Nanobody mutations at a periplasmic protein of Neisseria bacilliformis

A methionine at the end of a helix is the most distinctive residue of this site on a periplasmic protein from Neisseria bacilliformis. Its flexible, nonpolar side chain lies between polar helix residues and a neighboring strand. The binder is a 115-residue nanobody, numbered sequentially along its chain rather than by an antibody scheme. All structures described here, and every gain, loss or lack of change, are computed estimates and not measurements.

Target sequence: MNKKTALLTALVLAASVHAAQAKDIKIQENSAGLPAPLTQNLANTAVSMGVQEPLTIKKSGEGVSISGSNATRCNIKLNDGKIAGVSCK

Starting nanobody: QVQLVESGGGLVQAGGSLRLSCAASGFTSSVEIFAWYRQAPGKEREWVAAINFGGSSTKYADSVKGRFTISRDNAKNTVYLQMNSLKPEDTAVYYCYVFASRVYWGQGTQVTVSA

The two are predicted to dock like this:
């Protein structure tokens, strides 16, 4: 793919092939101190369950609590750096 | 290779019902989150509903609460959206969405609600 056509085609094909970068999720506060890749996964999990940006991520027990600009809150349990459970209210 | 196959869209009169399905295949582990998004002509894509792996957490956009129900069948790796009391405002392309380490999108299914 050439450069400019590939970007437009990749956005369409990436929706089909799932190769496109997710847009940056706005995080206004993150006190959990976790590695960036895991933080991105946690943010995507919360947004996927309907938490609206910008997000607040706090350490909570063995995982994190994530909230945002709406009423939805998610508690995400971690085990060895991996998501072990998701509970959103 | 991951595939998401939506079905169940179509044309329905206001007040009617449709049930969307999305079968996910090619995942090496359980799908963490299934969700539905929709995009009406000239509008941004909006989140509609989501369900976690265990089914214990379901969430809905305010515009669909009480009318739409999300559910999943983990044995078939399939998510459903039961849409009742449909309104013309529900007219959109509905997209299946999976989060499983990264985001995956289906190709969309058209829902058209006539007055």
């Amino acid at each position: 793919m050439n450069k400019k056509t590939a970007l437009l085609t990749a956005l369409v094909l990436a929706a089909s092939v799932h190769a496109a970068q997710a847009k940056d999720i706005k995080i206004q506060e993150n006190s959990a101190g976790l590695p960036a890749p895991l933080t991105q996964n946690l943010a995507n999990t919360a947004v996927s369950m309907g938490v609206q940006e910008p997000l607040t991520i706090k350490k909570s027990g063995e995982g994190v609590s994530i909230s945002g600009s709406n009423a939805t809150r998610c508690n995400i349990k971690l085990n060895d750096g991996k998501i072990a459970g998701v509970s959103c209210k | 290779q991951v595939q998401l196959v939506e079905s169940g869209g179509g044309l329905v009169q206001a007040g009617g019902s449709l049930r969307l399905s999305c079968a996910a295949s090619g995942f090496t582990s359980s799908v963490e989150i299934f969700a539905w998004y929709r995009q009406a002509p000239g509008k941004e894509r909006e989140w509609v509903a989501a369900i976690n792996f265990g089914g214990s957490s379901t969430k809905y956009a305010d515009s669909v609460k009480g009318r739409f129900t999300i559910s999943r069948d983990n044995a078939k790796n399939t998510v459903y959206l039961q849409m009742n009391s449909l309104k013309p405002e529900d007219t959109a392309v509905y997209y299946c969405y999976v989060f499983a380490s990264r985001v995956y999108w289906g190709q969309g299914t058209q829902v058209t609600v006539s007055a």

At the outset, the target's M49 touches binder residues I33, W47, A50 and K59. The binder's W47 and Y97 hydrogen-bond to target S48, while its N52 and S57 bond to the strand backbone at V86 and C88. Each candidate is made from, and compared with, the best design so far. Mutations always refer to the binder.

1. A50V/K59E alters two CDR2 residues that rest on the target's M49, with K59 also touching T72. The candidate is predicted to bind far more weakly. The nanobody moves to a different pose, with V50 against target P35 and E59 against P37. Crowding at M49 or the charge reversal could be responsible.

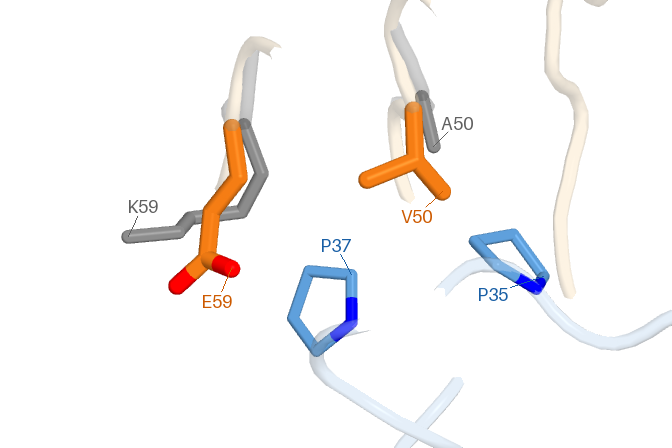
K59E and A50V near target P35 and P37, with the old binder laid onto the new pose (old side chains gray, new ones orange, target residues blue). In every panel, a dashed line is a polar contact in that particular model; the text counts only contacts that most of the models share.

2. A35R/Y104H replaces a CDR1 alanine that grazes target S48 and a CDR3 tyrosine that grazes H18. Predicted affinity is much lower, and no reliable pose emerges. A long, charged arginine may not fit where alanine sat beside the helix, although the histidine's part is unknown.

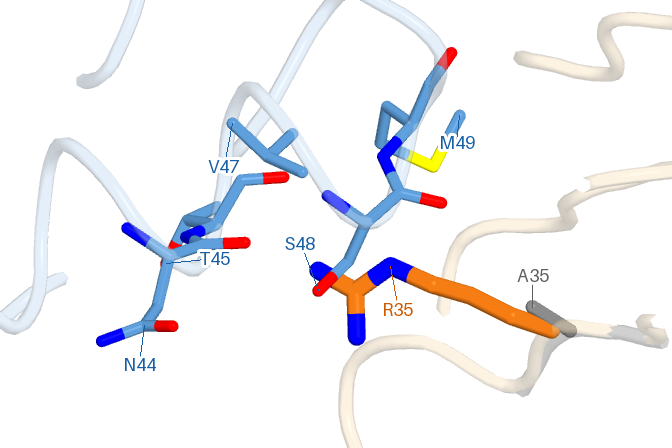
A35R laid onto the earlier pose, with target N44, T45, V47, S48 and M49.

3. In I51Y/F99V, the original CDR2 isoleucine only brushes target M49, while the CDR3 phenylalanine lies against N41. This pair underperforms badly in silico. Y51 finds no stable partner, and V99 merely skims N44, T45 and S48. The pose shifts, separating binder S57 from C88 and K59 from T72, and either mutation could be the cause.

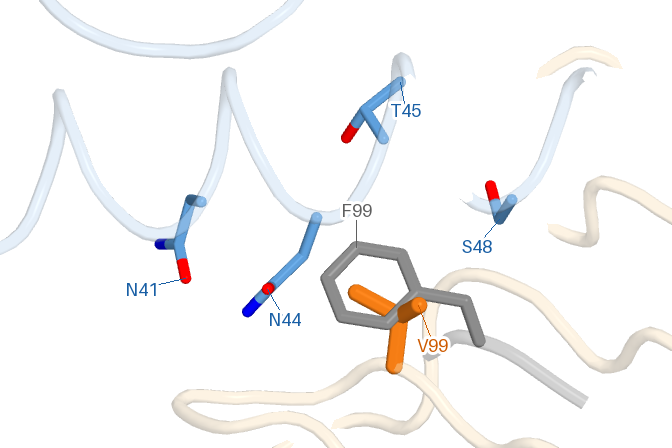
F99V beside target N41, N44, T45 and S48.

4. I33Y/S101Q changes the CDR1 isoleucine nestled against target T45, M49 and V86, plus a CDR3 serine at the edge of N41. The result is a much poorer predicted binder, with no dependable placement. Since I33 bridges helix and strand, a large ring with a hydroxyl may fit its space poorly, though Q101 may also contribute.

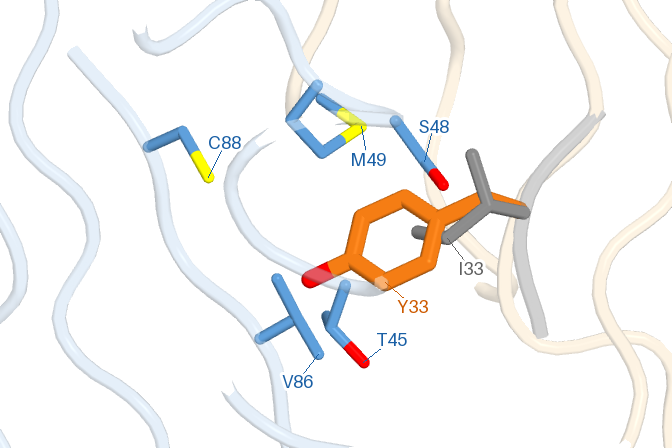
I33Y laid onto the earlier pose, among target T45, S48, M49, V86 and C88.

5. I33R/Y104M puts a positive charge at the same contact with target T45, M49 and V86, and replaces the tyrosine near H18. The combination is computed to be strongly unfavorable. In a different pose, R33 hydrogen-bonds to target S48 and M104 lies along A20, Q21 and A22. These contacts apparently cannot make up for losing the original arrangement.

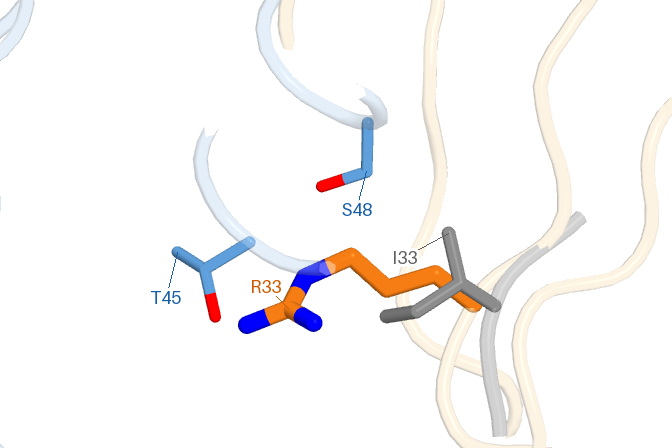
I33R with target T45 and S48, the old binder laid onto the new pose.

6. I33E/Y97L gives position 33 a negative charge and removes the CDR3 tyrosine that both touches and hydrogen-bonds to target S48. Predicted affinity falls steeply, and the pose becomes uncertain. Burying a carboxylate beside M49 and V86 is probably costly, and leucine cannot form the tyrosine's hydrogen bond, but the two effects are not separated.

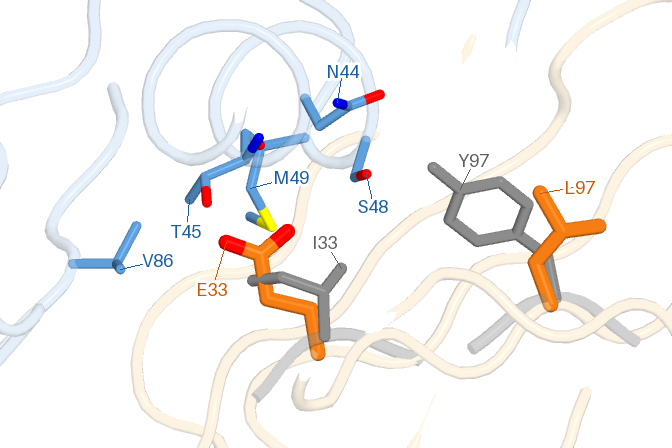
I33E and Y97L laid onto the earlier pose, with target N44, T45, S48, M49 and V86.

7. F99V by itself shortens the side chain lying against target N41. The candidate is predicted to bind much more weakly and has no trustworthy pose. This mutation alone could therefore account for the outcome of candidate 3. Valine probably lacks the reach and broad face with which phenylalanine covers the helix.

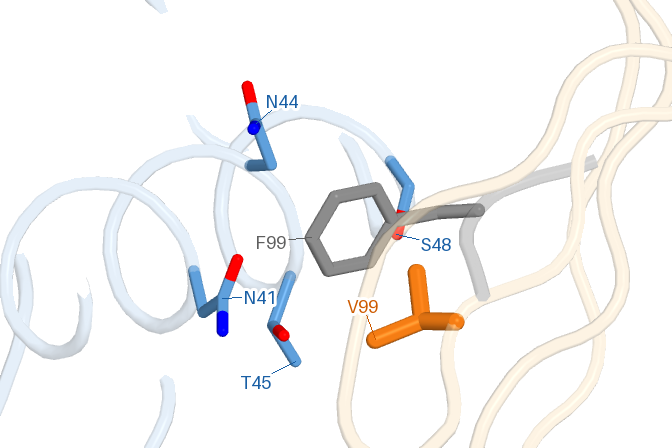
F99V alongside target N41, N44, T45 and S48.

8. N52F/K59N replaces the asparagine bonded to the backbone of target V86 and the lysine lying on M49 and T72. It outperforms the starting design in silico and becomes the best design so far. F52 settles against I83 and V86, while N59 bonds to the M49 backbone and touches C88. Binder S57 moves its hydrogen bond from C88 to V86, and F99 loses its contact with N41. The gain could come from the new nonpolar contact, the new bond to M49, or both.

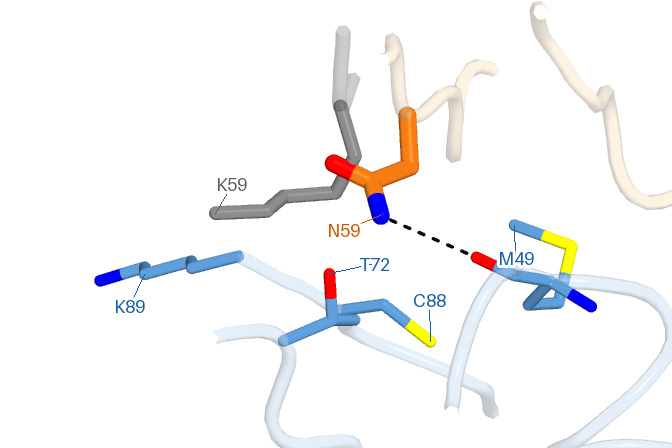
K59N with target M49, T72, C88 and K89.

9. F52N/V103K returns the phenylalanine on target I83 and V86 to asparagine, and replaces a CDR3 valine that grazes N44. Predicted affinity is higher, so both mutations are carried forward along with N59. In a shifted pose, N52 and S57 recover their bonds to the V86 and C88 backbone, and binder V31 and I33 meet I83 and V86, respectively. K103 still only grazes N44. The ring at 52 is evidently dispensable, and renewed bonding to the strand may explain the gain, though the lysine could share the credit.

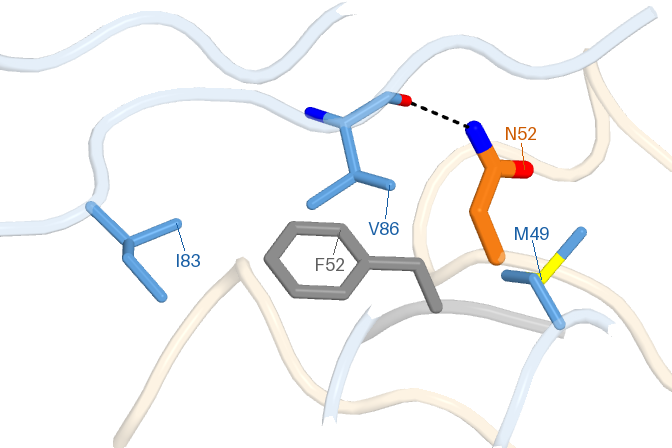
F52N with target M49, I83 and V86.

10. S30R lengthens a CDR1 residue that has no lasting contact with the target. The variant is a better predicted binder, and R30 is retained. Arginine reaches the backbone of target A84 and forms a hydrogen bond, while binder E32 takes over from V31 against I83. Binder I33 leaves T45, and Y97 trades its bond to S48 for a packing contact. A long hydrogen-bond donor seems to help by extending the interface along the strand.

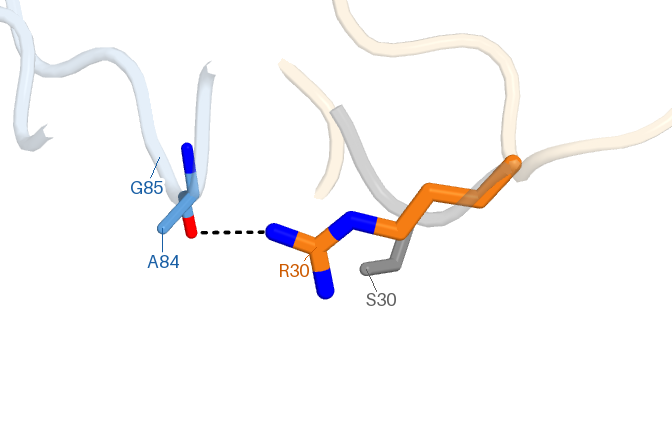
S30R near target A84 and G85.

11. A50T adds a methyl and a hydroxyl to the alanine resting on target M49. This is computed to be highly unfavorable, leaving no credible pose. Together with the valine of candidate 1, it suggests that M49 leaves too little room for a branched side chain, whether polar or not.

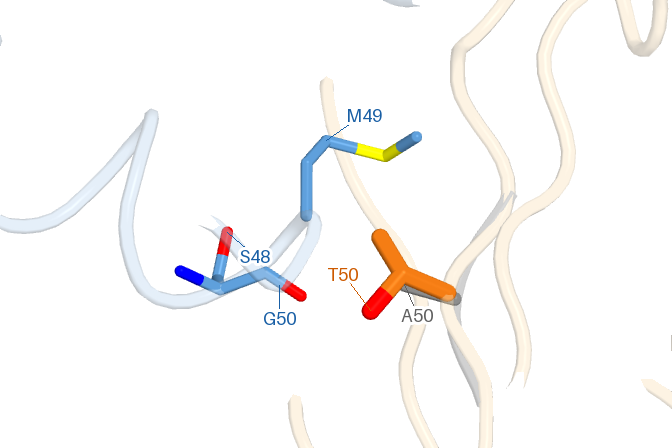
A50T laid onto the earlier pose, with target S48, M49 and G50.

12. I33P/F99G replaces the isoleucine, now against target S48, M49 and V86, and the phenylalanine, now against N41 and N44. The candidate is a far poorer predicted binder. It adopts another pose, in which P33 touches M49 and G50 and G99 has no consistent partner. Both mutations remove nonpolar surface and alter backbone flexibility, so both plausibly contribute.

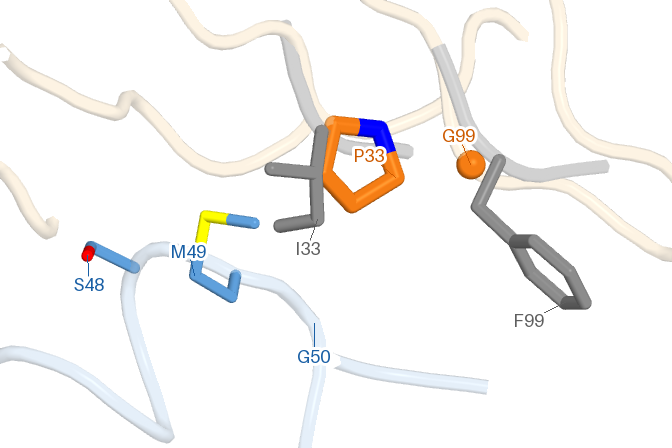
I33P and F99G with target S48, M49 and G50, the old binder laid onto the new pose.

13. N59K/A100T exchanges the asparagine, now hydrogen-bonded to target T72 and the M49 backbone, and a CDR3 alanine with no regular contact. Predicted affinity is essentially unchanged, and the best design so far stands. K59 lies against M49, T72 and K89, T100 brushes N41, and binder I33 regains T45. Packing by lysine may substitute for bonding by asparagine, unless the threonine masks a difference.

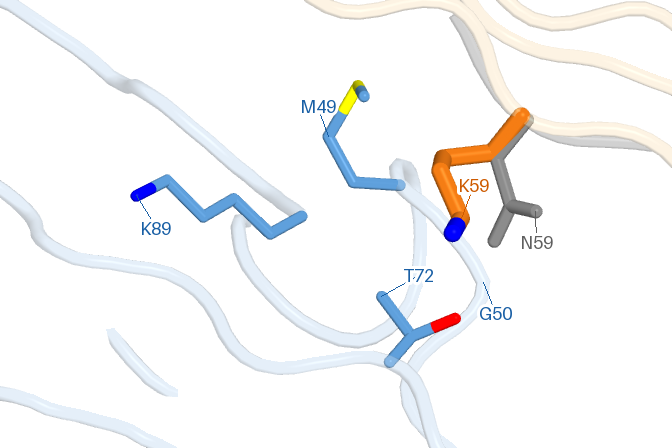
N59K with target M49, G50, T72 and K89.

14. E32F/K103D changes the CDR1 glutamate lying on target I83 and reverses the charge of a lysine that skims A22, K23 and N44. The pair underperforms by a wide margin in silico. Neither new residue holds a contact, binder R30 loses its bond to A84, and Y97 parts from S48. The phenylalanine may disturb CDR1, but the charge reversal cannot be excluded.

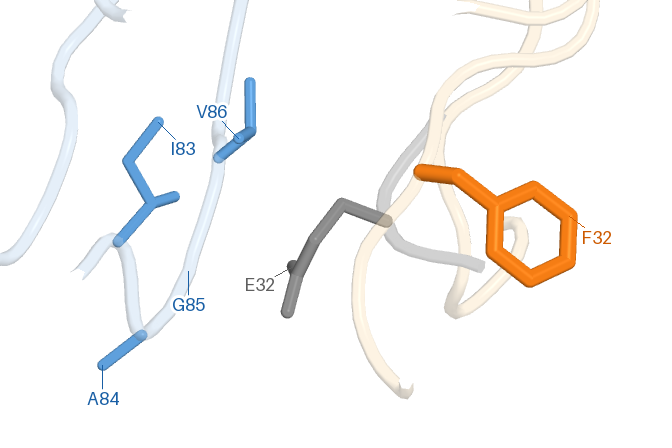
E32F beside target I83, A84, G85 and V86.

15. R30Q/S101V replaces the arginine bonded to the backbone of target A84 and the serine that grazes N41. The candidate is predicted to bind more weakly. Q30 makes no stable contact and binder E32 leaves I83, while V101 stays as peripheral as serine was. I33 regains T45 and Y97 its bond to S48, so the benefits of candidate 10 appear undone, probably because glutamine is too short to reach A84.

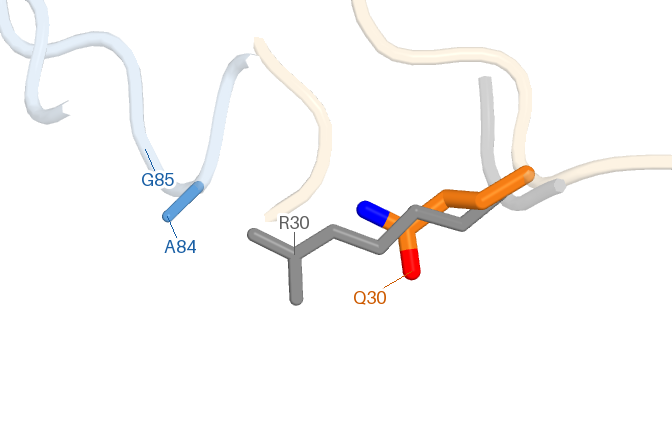
R30Q near target A84 and G85.

16. I33L/A50Y alters two residues touching target M49, with I33 also meeting S48 and V86. Predicted affinity is far lower. The nanobody relocates, placing L33 on target P35 and Y50 on P35 and P37. Since even threonine is poorly accommodated at 50, tyrosine is the likelier cause, and the effect of leucine remains unresolved.

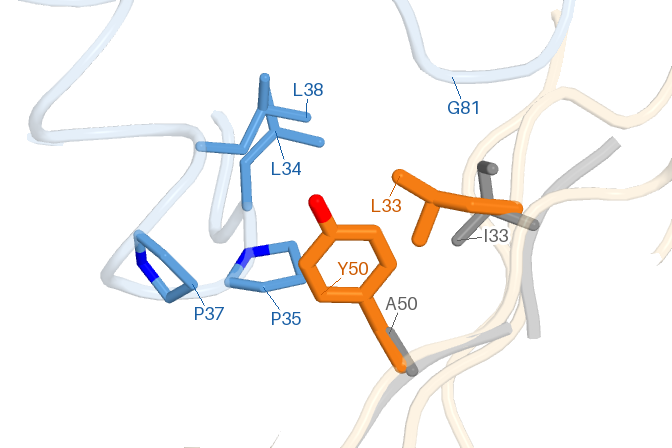
I33L and A50Y with target L34, P35, P37, L38 and G81, the old binder laid onto the new pose.

17. E32L alone makes the residue lying on target I83 nonpolar. It is computed to be unfavorable. Leucine still touches I83, but the pose shifts: binder I33 loses V86, I33 and F99 gain T45, and Y97 bonds to S48. The contacts do not fully explain the loss, though glutamate may position CDR1 on the strand in a way that leucine and phenylalanine do not.

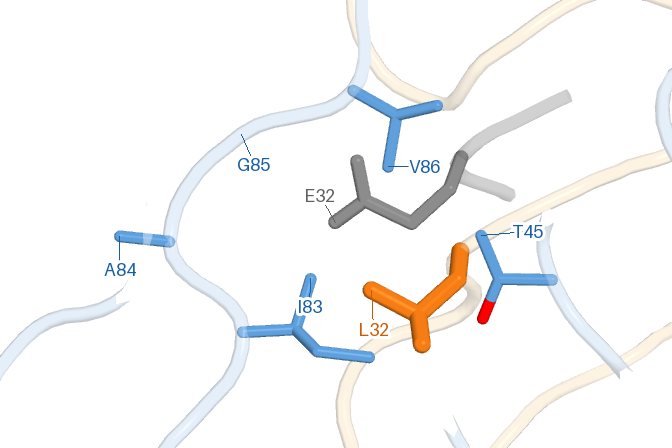
E32L with target T45, I83, A84, G85 and V86.

18. E32L/S57G combines that mutation at the I83 contact with removal of the CDR2 serine that touches target C88 and bonds to its backbone. The candidate is predicted to bind far more weakly. The pose shifts, L32 only skims T45 and I83, and G57 only skims M49. Binder R30 also loses A84, and I33 loses V86. The drop exceeds that of E32L alone, suggesting that S57 helps hold the nanobody on the strand.

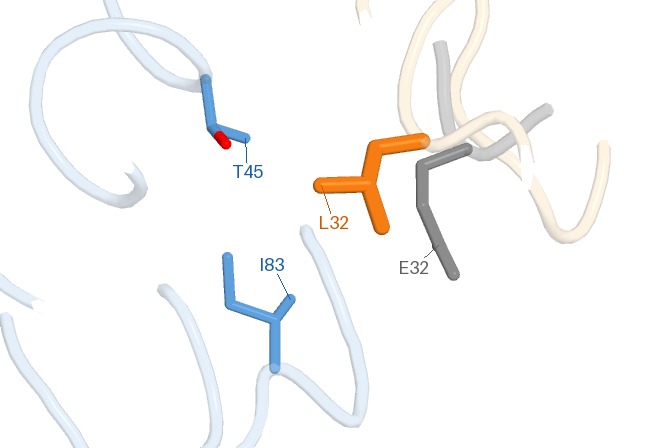
E32L with target T45 and I83, the old binder laid onto the new pose.

The best design overall is candidate 10, which carries S30R/K59N/V103K relative to the start. It is a far better predicted binder than the starting nanobody, and its interface is modelled with confidence.

Final nanobody: QVQLVESGGGLVQAGGSLRLSCAASGFTSRVEIFAWYRQAPGKEREWVAAINFGGSSTNYADSVKGRFTISRDNAKNTVYLQMNSLKPEDTAVYYCYVFASRKYWGQGTQVTVSA

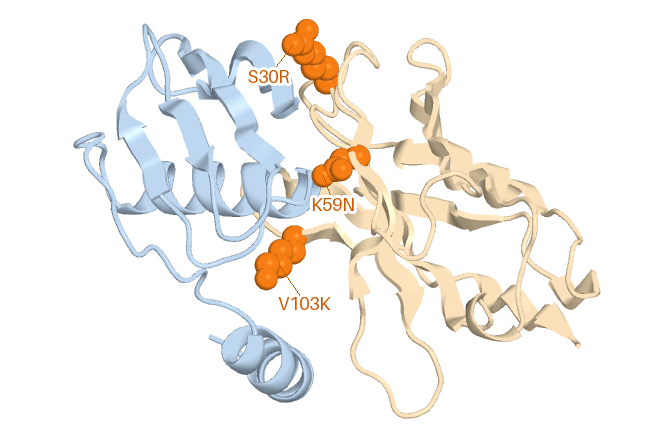
The whole final complex, with the target pale blue, the binder pale orange and side chains that differ from the start as orange spheres.

For this target, the predictions favor a close nonpolar fit around M49, flanked by hydrogen bonds to the backbone. Binder I33, A50 and the unmutated W47 surround the methionine. Position 50 appears to need a very small side chain, and no replacement for I33 is favored, although each comes with a second mutation. On the helix, a large ring at 99 covers target N41 and N44, and Y97 rests on S48.

Along the strand, the predictions favor a long donor at 30 for target A84, glutamate at 32 against I83, and small polar residues at 52 and 57 for V86 and C88. Position 59 appears to accept asparagine or lysine, while the contribution of K103 is unresolved. The changes to avoid are added bulk or charge beside M49, a smaller residue at 99, nonpolar replacements at 32, and the loss of R30 or S57, whose backbone bonds are not made up for by extra contacts with the helix.